Biochemist: We have an antibody Fv designed against DNA polymerase V from Enterobacterales.

The target sequence is: MARRGDEAWAFQLARKRKPTGRWTVAVVDFLRELQKVGFDWSPRQANDYINYYQDAWRVLDEGEYGLNTYYKYNMNH

The starting design is: VH: QVQLVQSGAEVKKPGASVKVSCKASGYTFTDSPFHWVRQAPGQGLEWMGYIVASRGKIKYNEKFKGKATMTSDTSASTAYMELSSLRSDDTAVYYCARGEGLFGSFAYWGQGTTVTVSS VL: DIVMTQSPSTLSASVGDRVTITCKASQSIWKDLAWYQQKPGKAPKLLISDASKLQSGVPSRFSGSGSGTEFTLTISSLQPDDFATYFCQQDHSKPHTFGQGTKLEIK

A model of the two together, with the target as the first chain:
Amino acid sequence: MARRGDEAWAFQLARKRKPTGRWTVAVVDFLRELQKVGFDWSPRQANDYINYYQDAWRVLDEGEYGLNTYYKYNMNH
Amino acid sequence: QVQLVQSGAEVKKPGASVKVSCKASGYTFTDSPFHWVRQAPGQGLEWMGYIVASRGKIKYNEKFKGKATMTSDTSASTAYMELSSLRSDDTAVYYCARGEGLFGSFAYWGQGTTVTVSS
Amino acid sequence: DIVMTQSPSTLSASVGDRVTITCKASQSIWKDLAWYQQKPGKAPKLLISDASKLQSGVPSRFSGSGSGTEFTLTISSLQPDDFATYFCQQDHSKPHTFGQGTKLEIK
């Protein structure tokens, strides 16, 4: 059964690095990783998780049905 | 046994400020956001934003940016909303609300705080 | 902002009637819709989440359906306690938005 730590791990696994060196997360990939660890979340729940609990991530693109993409920024600069 | 208890009614003159509080008790999801919703007399409901108290993360409805300032005191399980430069059209009932879980629809509501702005 | 439009604005009905309230979203919100009941001087009460999930303690005569852009709240047999104002709310995207409300009056 999924636990809070498992969702943070799924988020880490969903990260991709752009050629520019910036990290991104697509919600579609995050949902896929969440399913592997027992979370059956909606796009809304995935977006809420990122917005509430992941520091230094912003929406890069808003997708249909809430399938957004996020990018990581440096809060210290 | 979950309760959201808000501060009492306020009567203010235009130009003043007001700070509304919302204290949670019996709620086990301490990381869940406090949402604020307003209802002007005889009108519908407007979502104003949320604060995640434990992390200080805030999202404002753009309509209320500059009018509302959300803060929190995690040790007191209390969220605050300050309204500045009050006008008569800020007269409303202000509710705090929280989800059943971390991401749920608003299952828990405060009793509301009536703010009346009149000359 | 996603606009939520309820119909009708006011509905008069008798005890025992089947009542349907409609909520339309200006764009797809999948199933991310909640229904609330509000009585005068009281905070809203959550009835339905995720379009069709009945909240604990809500009578089974309440039901919700729909997905995408059109949603309904149905009261299968209206009771005196059901006269109130009903709001739909999308929680798909920020800002969360509410319908303008439907006032249910008993004849």
């Amino acid at each position: 059964m999924a636990r809070r730590g498992d969702e943070a791990w799924a988020f880490q696994l969903a990260r991709k690095r752009k050629p520019t060196g910036r990290w991104t997360v697509a919600v579609v990939d995050f949902l896929r990783e969440l399913q592997k660890v027992g979370f059956d979340w909606s796009p809304r729940q995935a977006n809420d998780y990122i917005n509430y609990y992941q520091d230094a991530w912003r929406v890069l693109d808003e997708g249909e049905y809430g399938l957004n993409t996020y990018y990581k920024y440096n809060m210290n600069h | 046994q979950v309760q959201l208890v808000q501060s009492g009614a306020e009567v203010k003159k235009p130009g003043a400020s007001v700070k509304v509080s919302c204290k949670a008790s019996g709620y086990t999801f301490t990381d869940s956001p406090f949402h604020w919703v307003r209802q002007a007399p005889g009108q519908g409901l407007e979502w104003m934003g949320y604060i995640v108290a434990s992390r200080g993360k805030i999202k404002y409805n753009e309509k209320f940016k500059g009018k509302a300032t959300m803060t929190s005191d995690t040790s007191a399980s209390t969220a605050y909303m300050e309204l500045s430069s009050l006008r008569s059209d800020d007269t409303a009932v202000y509710y705090c609300a929280r989800g059943e879980g971390l991401f749920g629809s608003f299952a828990y509501w405060g009793q509301g705080t009536t703010v009346t702005v009149s000359s | 902002d996603i606009v939520m439009t309820q119909s009708p604005s006011t509905l008069s009905a008798s005890v025992g009637d089947r009542v349907t309230i409609t909520c339309k979203a200006s764009q797809s919100i999948w199933k991310d819709l909640a229904w609330y009941q509000q009585k005068p001087g009281k905070a809203p009460k959550l009835l339905i989440s995720d379009a069709s999930k009945l909240q604990s303690g809500v009578p089974s005569r309440f039901s919700g359906s729909g997905s995408g852009t059109e949603f309904t709240l149905t009261i299968s047999s209206l009771q005196p306690d059901d006269f109130a104002t009903y709001f739909c709310q999308q929680d798909h995207s920020k800002p969360h938005t509410f319908g303008q409300g439907t006032k249910l009056e008993i004849k």

How does it sit?

Structural biologist: Every structure and binding change here is computed, not measured. Numbering is sequential along each chain; H: and L: mark heavy and light chain residues, and unprefixed residues are the target's.

The heavy chain surrounds Tyr52 and Tyr53, with H:Phe103 lying along the helix that carries them. On the light chain, L:Asp32, L:Asp50 and L:Asp91 form salt bridges with Arg44, while L:Lys94 pairs with Asp48. This design is the incumbent until a variant beats it.

Biochemist: In round one, is binding enhanced by L:D91E?

Structural biologist: No, predicted binding is essentially unaltered, so the incumbent stays. In CDR-L3, glutamate keeps aspartate's packing and salt bridge with Arg44, suggesting room for the extra methylene.

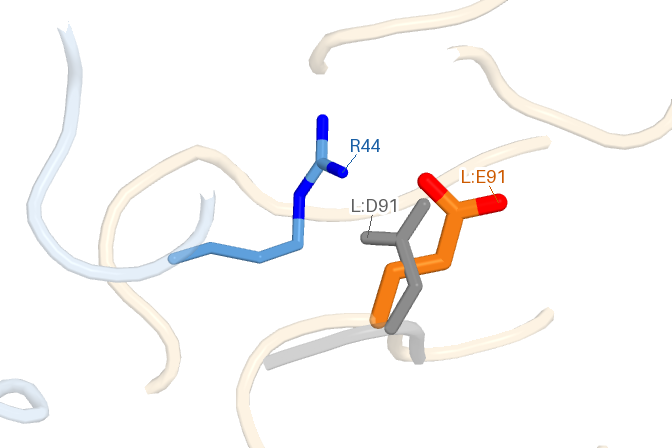
L:D91E beside Arg44, with the old side chain gray, the new one orange and target residues blue. In every panel, a dashed line is a polar contact in that particular model; the description keeps to bonds found in a majority of the models.

Biochemist: Compared with the incumbent, do H:V52Y and L:S28T improve binding?

Structural biologist: No, predicted binding declines. Originally, H:Val52 in CDR-H2 rests against Tyr52, and L:Ser28 in CDR-L1 against Tyr65. The variant cannot be placed reliably. The bulky new ring may crowd Tyr52, but either substitution could be responsible.

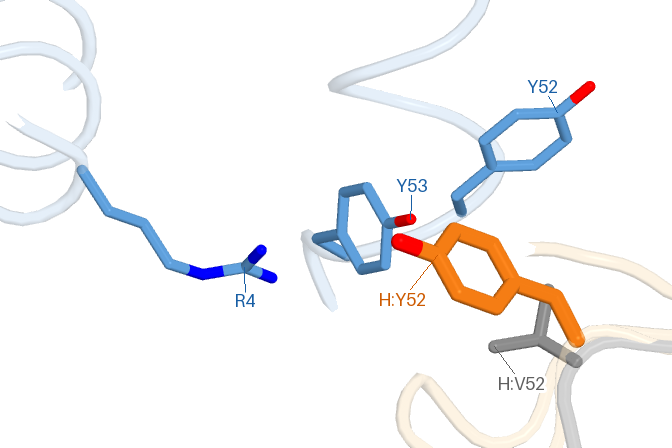
H:V52Y, overlaid on the incumbent's pose, near Arg4, Tyr52 and Tyr53.

Biochemist: What do H:R55L and L:D91W do to binding?

Structural biologist: They weaken it greatly in the prediction. H:Arg55 in CDR-H2 lies against Tyr53, hydrogen-bonds to its backbone and pairs with Asp55, while L:Asp91 pairs with Arg44. Neither hydrophobic replacement can form a salt bridge, a plausible cost, though their placement is uncertain and their effects are inseparable.

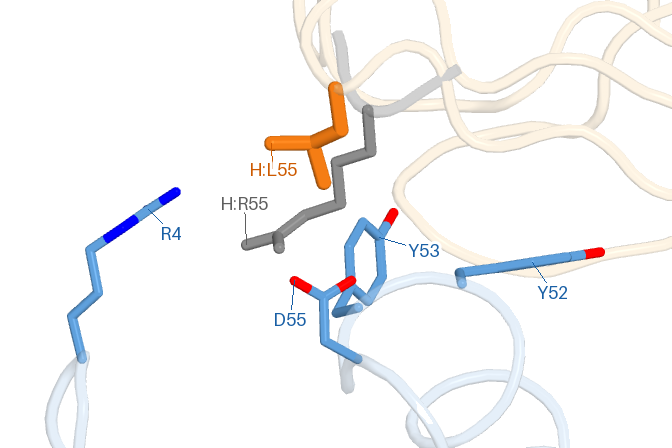
H:R55L with Arg4, Tyr52, Tyr53 and Asp55.

Biochemist: Does L:W30F bind more tightly than the incumbent?

Structural biologist: No, it is predicted to bind about as tightly. L:Trp30 in CDR-L1 covers Ser42 and Pro43, whereas the smaller phenylalanine makes no consistent contact. That packing appears dispensable.

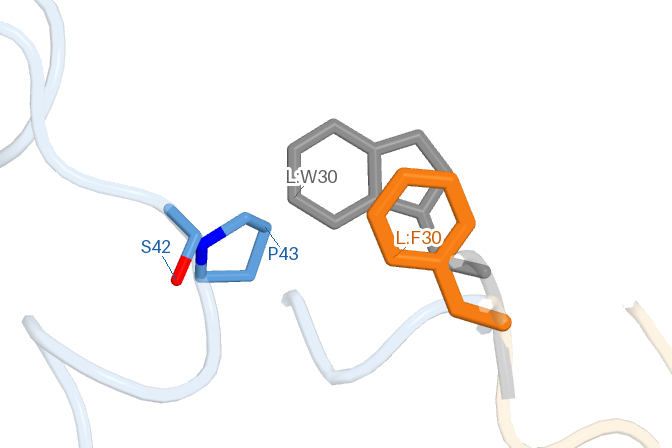
L:W30F with Ser42 and Pro43.

Biochemist: Is binding enhanced by H:F103L?

Structural biologist: No, modelled binding is essentially unaltered. In CDR-H3, H:Phe103 contacts Trp41, Gln45, Asp48, Tyr49, Tyr52 and Tyr53; leucine only grazes Arg44 and Gln45. L:Ser28 also loses Tyr65, and L:His92 its hydrogen bond to Gly66. However, H:Leu102 settles against Trp41 and Tyr49, and H:Lys57 pairs with Asp55, which may compensate.

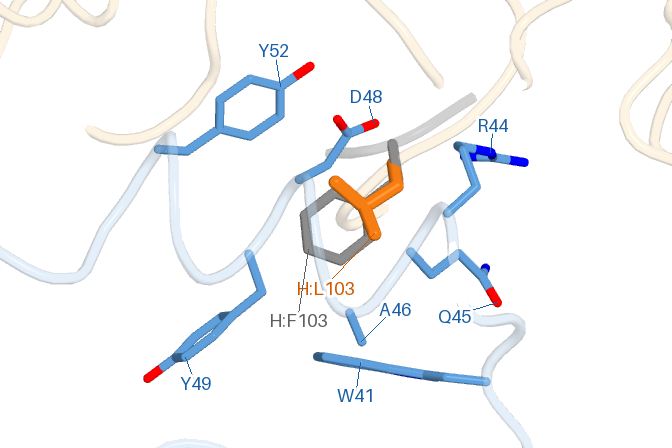
H:F103L amid Trp41, Arg44, Gln45, Asp48, Tyr49 and Tyr52.

Biochemist: Does L:D32W improve on the incumbent?

Structural biologist: No, predicted binding declines sharply, and no dependable pose emerges. L:Asp32 in CDR-L1 forms a salt bridge with Arg44. Tryptophan removes the charge and adds considerable bulk, either of which could disrupt this polar patch.

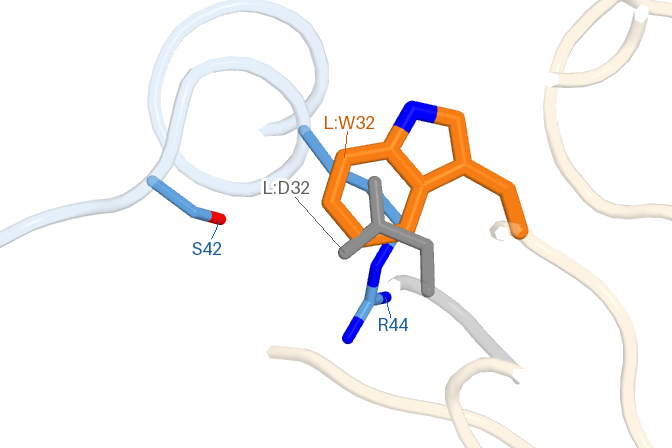
L:D32W with Ser42 and Arg44.

Biochemist: What does H:S32F do?

Structural biologist: Nothing notable; computed binding holds steady. Both residues merely brush Tyr53 from CDR-H1, so the ring seems to add little. Elsewhere, H:Tyr50 gains a hydrogen bond to the Asn51 backbone, while H:Asp31 stops packing against Tyr53.

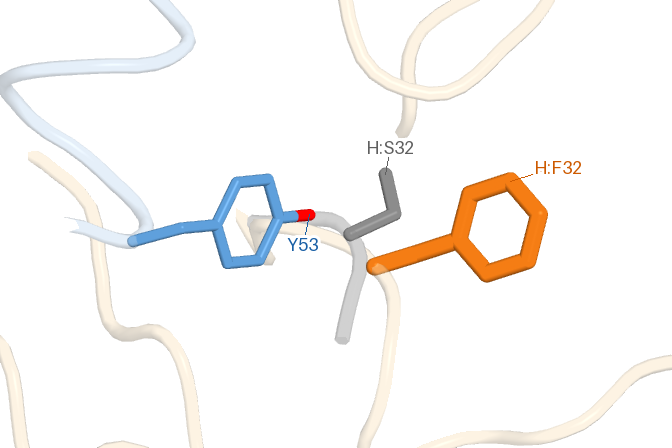
H:S32F beside Tyr53.

Biochemist: Does H:V52M bind more tightly?

Structural biologist: No, less tightly by prediction, with its pose unresolved. Valine's compact side chain sits against Tyr52. Together with the earlier tyrosine variant, this suggests little room for anything larger.

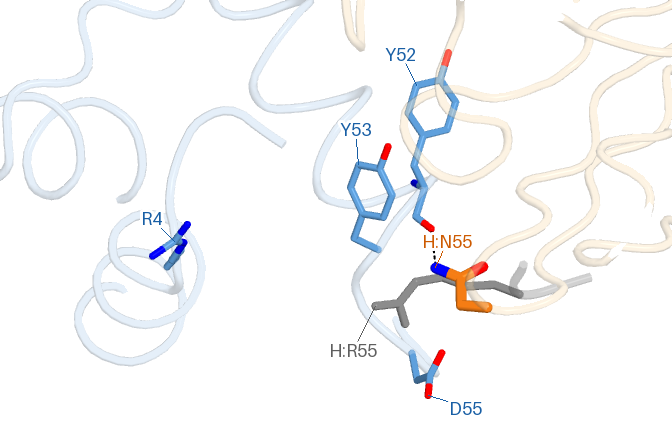
H:R55N with Arg4, Tyr52, Tyr53 and Asp55.

Biochemist: The round immediately preceding H:V52M pairs H:R55N with L:D91N. Is binding enhanced there?

Structural biologist: No, predicted binding is essentially unaltered. H:Asn55 trades arginine's Tyr53 and Asp55 contacts for a hydrogen bond to the Tyr52 backbone. L:Asn91 still touches Arg44, without a salt bridge, and H:Lys57 loses its bond to Asn51. Both bridges seem expendable with these small polar replacements, so lost charge alone probably doesn't explain the leucine and tryptophan result. Neither this pair nor H:V52M is carried forward.

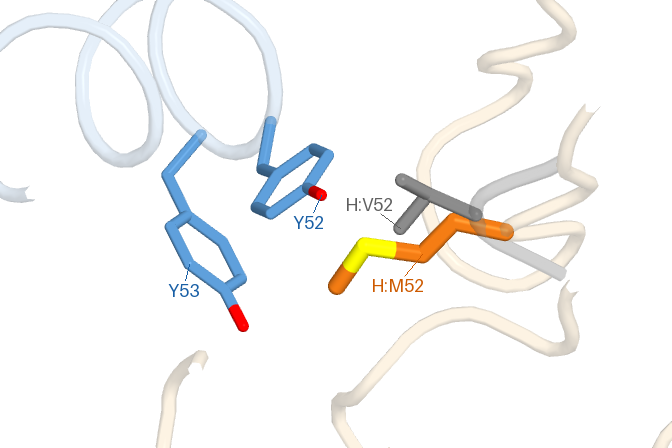
H:V52M beside Tyr52 and Tyr53.

Biochemist: Does H:K57L improve binding over the incumbent?

Structural biologist: No, predicted binding declines. H:Lys57 in CDR-H2 leans on Tyr52 and hydrogen-bonds to the backbones of Asn51 and Gln54. The variant's placement is uncertain, but leucine's side chain cannot donate those bonds, a likely cost.

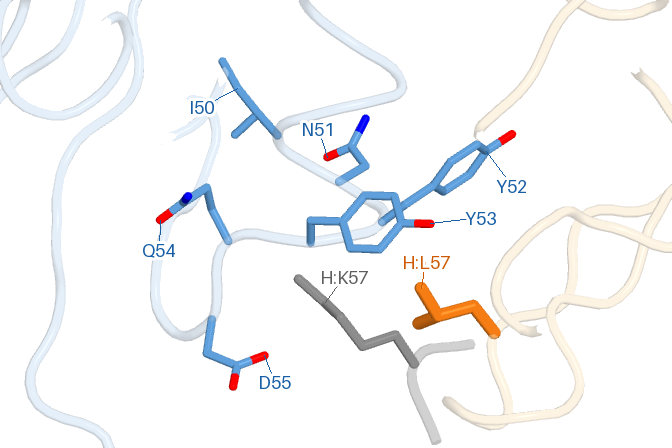
H:K57L with the target stretch from Ile50 to Asp55.

Biochemist: What do H:D31M and H:R55V do?

Structural biologist: They weaken modelled binding, leaving no trustworthy pose. H:Asp31 in CDR-H1 holds Tyr53 through packing and a backbone hydrogen bond, and H:Arg55 engages Tyr53 and Asp55. Valine lacks the side-chain hydrogen bonding of arginine or asparagine, which may matter, but methionine could also contribute.

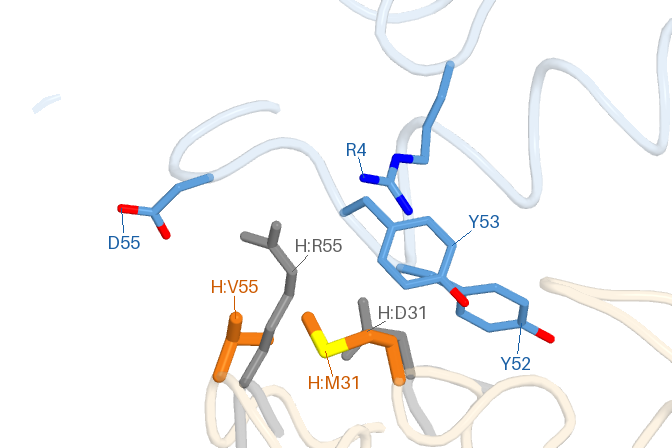
H:R55V and H:D31M near Arg4, Tyr52, Tyr53 and Asp55.

Biochemist: Does H:G99E bind more tightly than the incumbent?

Structural biologist: Yes, more tightly in the prediction, and it becomes the incumbent. Glycine at this CDR-H3 position has no stable target contact; glutamate reaches Tyr52 with a hydrogen bond, plausibly anchoring that ring.

Nearby, H:Lys57 gains a bond to the Ile50 backbone, H:Leu102 takes over packing and backbone hydrogen bonding with Tyr53 from H:Asp31, and H:Phe103 leaves Tyr52.

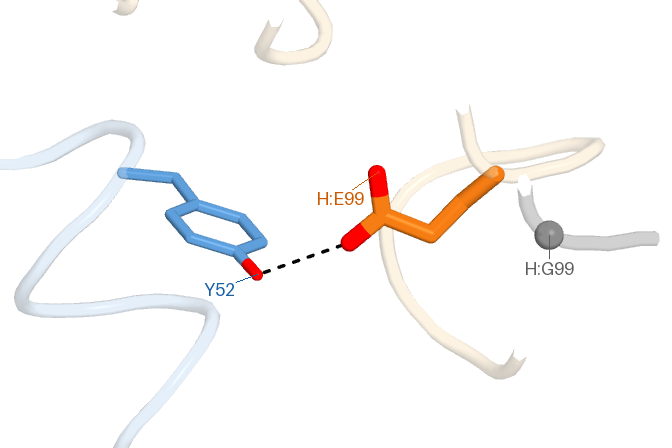
H:G99E beside Tyr52.

Biochemist: On that background, is binding enhanced by H:Y50E with H:F103W?

Structural biologist: No, predicted binding is greatly diminished, and the pose is unresolved. In the incumbent, H:Tyr50 in CDR-H2 lies against Tyr52, and H:Phe103 against Trp41, Gln45 and Asp48. Glutamate may forfeit aromatic packing and tryptophan may crowd the helix, but neither is tested alone.

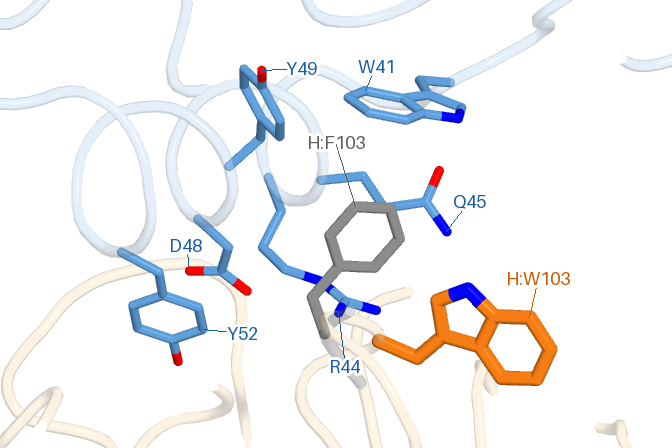
H:F103W, overlaid on the incumbent's pose, amid Trp41, Arg44, Gln45, Asp48, Tyr49 and Tyr52.

Biochemist: Does H:F103P improve on the incumbent?

Structural biologist: Yes, predicted binding improves, so it is kept alongside H:G99E. Proline retains Trp41, Gln45 and Asp48, adds Tyr49 and Tyr52, and makes a backbone hydrogen bond to Gln45. Its small, rigid ring may shape the loop to fit the helix.

H:Phe29 now meets Arg4, H:Asp31 returns to Tyr53, and the H:Gly101 backbone bonds to Tyr53. Meanwhile, H:Leu102 releases Tyr53 and H:Lys57 releases Ile50.

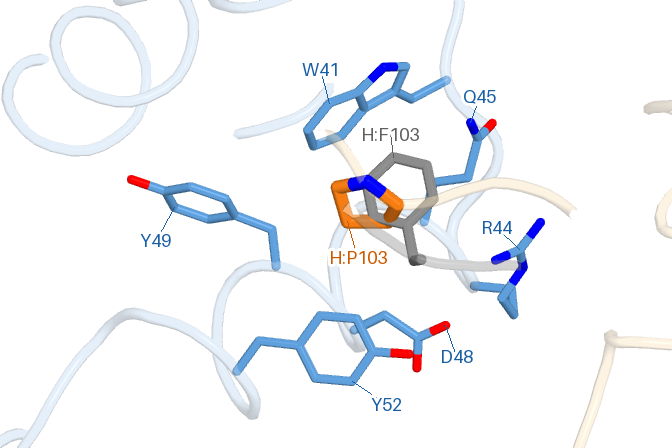
H:F103P amid Trp41, Arg44, Gln45, Asp48, Tyr49 and Tyr52.

Biochemist: What do L:D91E and L:H96Q do together?

Structural biologist: They strengthen predicted binding, and both CDR-L3 substitutions are carried forward. The contacts don't explain it: L:Glu91 keeps aspartate's salt bridge, packing and backbone hydrogen bond with Arg44, and neither L:His96 nor L:Gln96 consistently touches the target. L:D91E alone was neutral earlier, but on a different background, so neither gets sole credit.

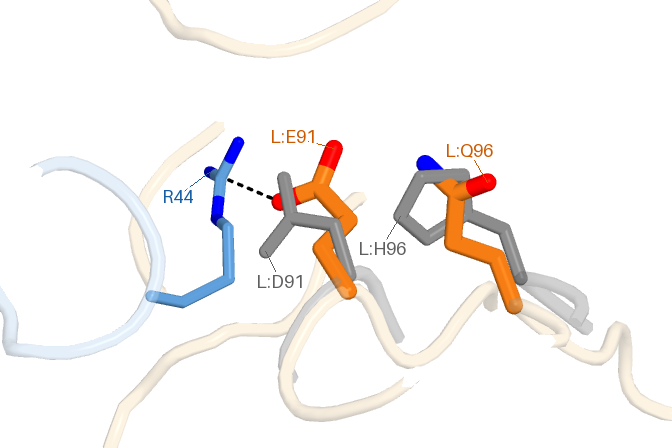
L:D91E and L:H96Q with Arg44.

Biochemist: Does H:L102F bind more tightly than this incumbent?

Structural biologist: No, it is expected to bind less tightly. In CDR-H3, H:Leu102 nestles among Arg4, Glu7, Phe39 and Trp41. Phenylalanine exchanges Phe39 for Tyr49 and Tyr53. L:Asp32 gains packing against Arg44, but H:Gly101 loses its bond to Tyr53. The larger ring may displace the loop despite reaching more residues.

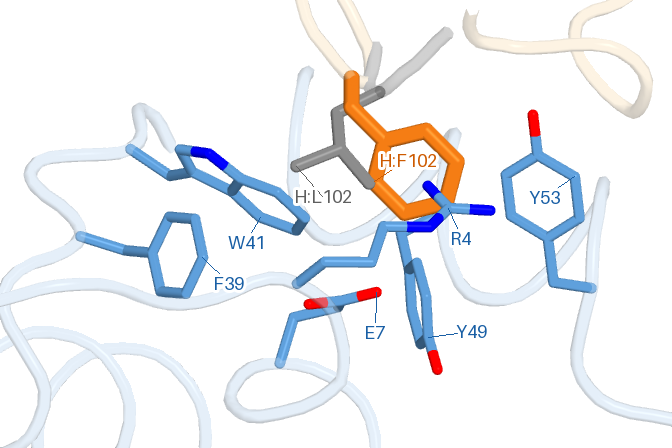
H:L102F among Arg4, Glu7, Phe39, Trp41, Tyr49 and Tyr53.

Biochemist: Which design comes out best overall?

Structural biologist: The one carrying H:G99E, H:F103P, L:D91E and L:H96Q. It is predicted to bind far better than the start, with a confidently modelled interface.

Its sequence is: VH: QVQLVQSGAEVKKPGASVKVSCKASGYTFTDSPFHWVRQAPGQGLEWMGYIVASRGKIKYNEKFKGKATMTSDTSASTAYMELSSLRSDDTAVYYCAREEGLPGSFAYWGQGTTVTVSS VL: DIVMTQSPSTLSASVGDRVTITCKASQSIWKDLAWYQQKPGKAPKLLISDASKLQSGVPSRFSGSGSGTEFTLTISSLQPDDFATYFCQQEHSKPQTFGQGTKLEIK

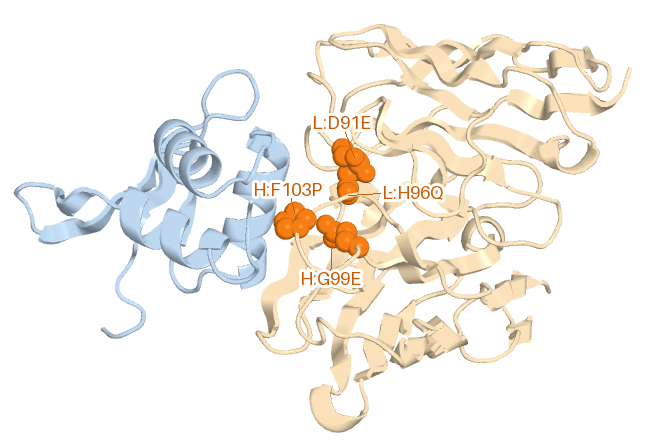
The whole final complex, with the target pale blue, the binder pale orange and side chains that differ from the start as orange spheres.

Biochemist: So what does this target want from a binder?

Structural biologist: The predictions favor a closely fitted CDR-H3: H:Glu99 hydrogen-bonding to Tyr52, despite the like charge of nearby Asp48, aliphatic H:Leu102 against Phe39 and Trp41, and compact H:Pro103 on the helix. Around Tyr52 and Tyr53, they favor keeping aromatic H:Tyr50, small H:Val52 and hydrogen-bond donors such as H:Arg55 and H:Lys57. On the light chain, they favor polar partners: L:Glu91 for Arg44, and L:Asp32, which ends up bonded to Ser42. L:Lys94 still pairs with Asp48, though its importance is untested.

They argue against extra bulk at H:Val52, H:Leu102 or L:Asp32, and against leucine in place of H:Lys57. Hydrophobic replacements for H:Arg55 or L:Asp91, and H:Y50E with H:F103W, also look unfavorable, although that evidence comes only from paired substitutions.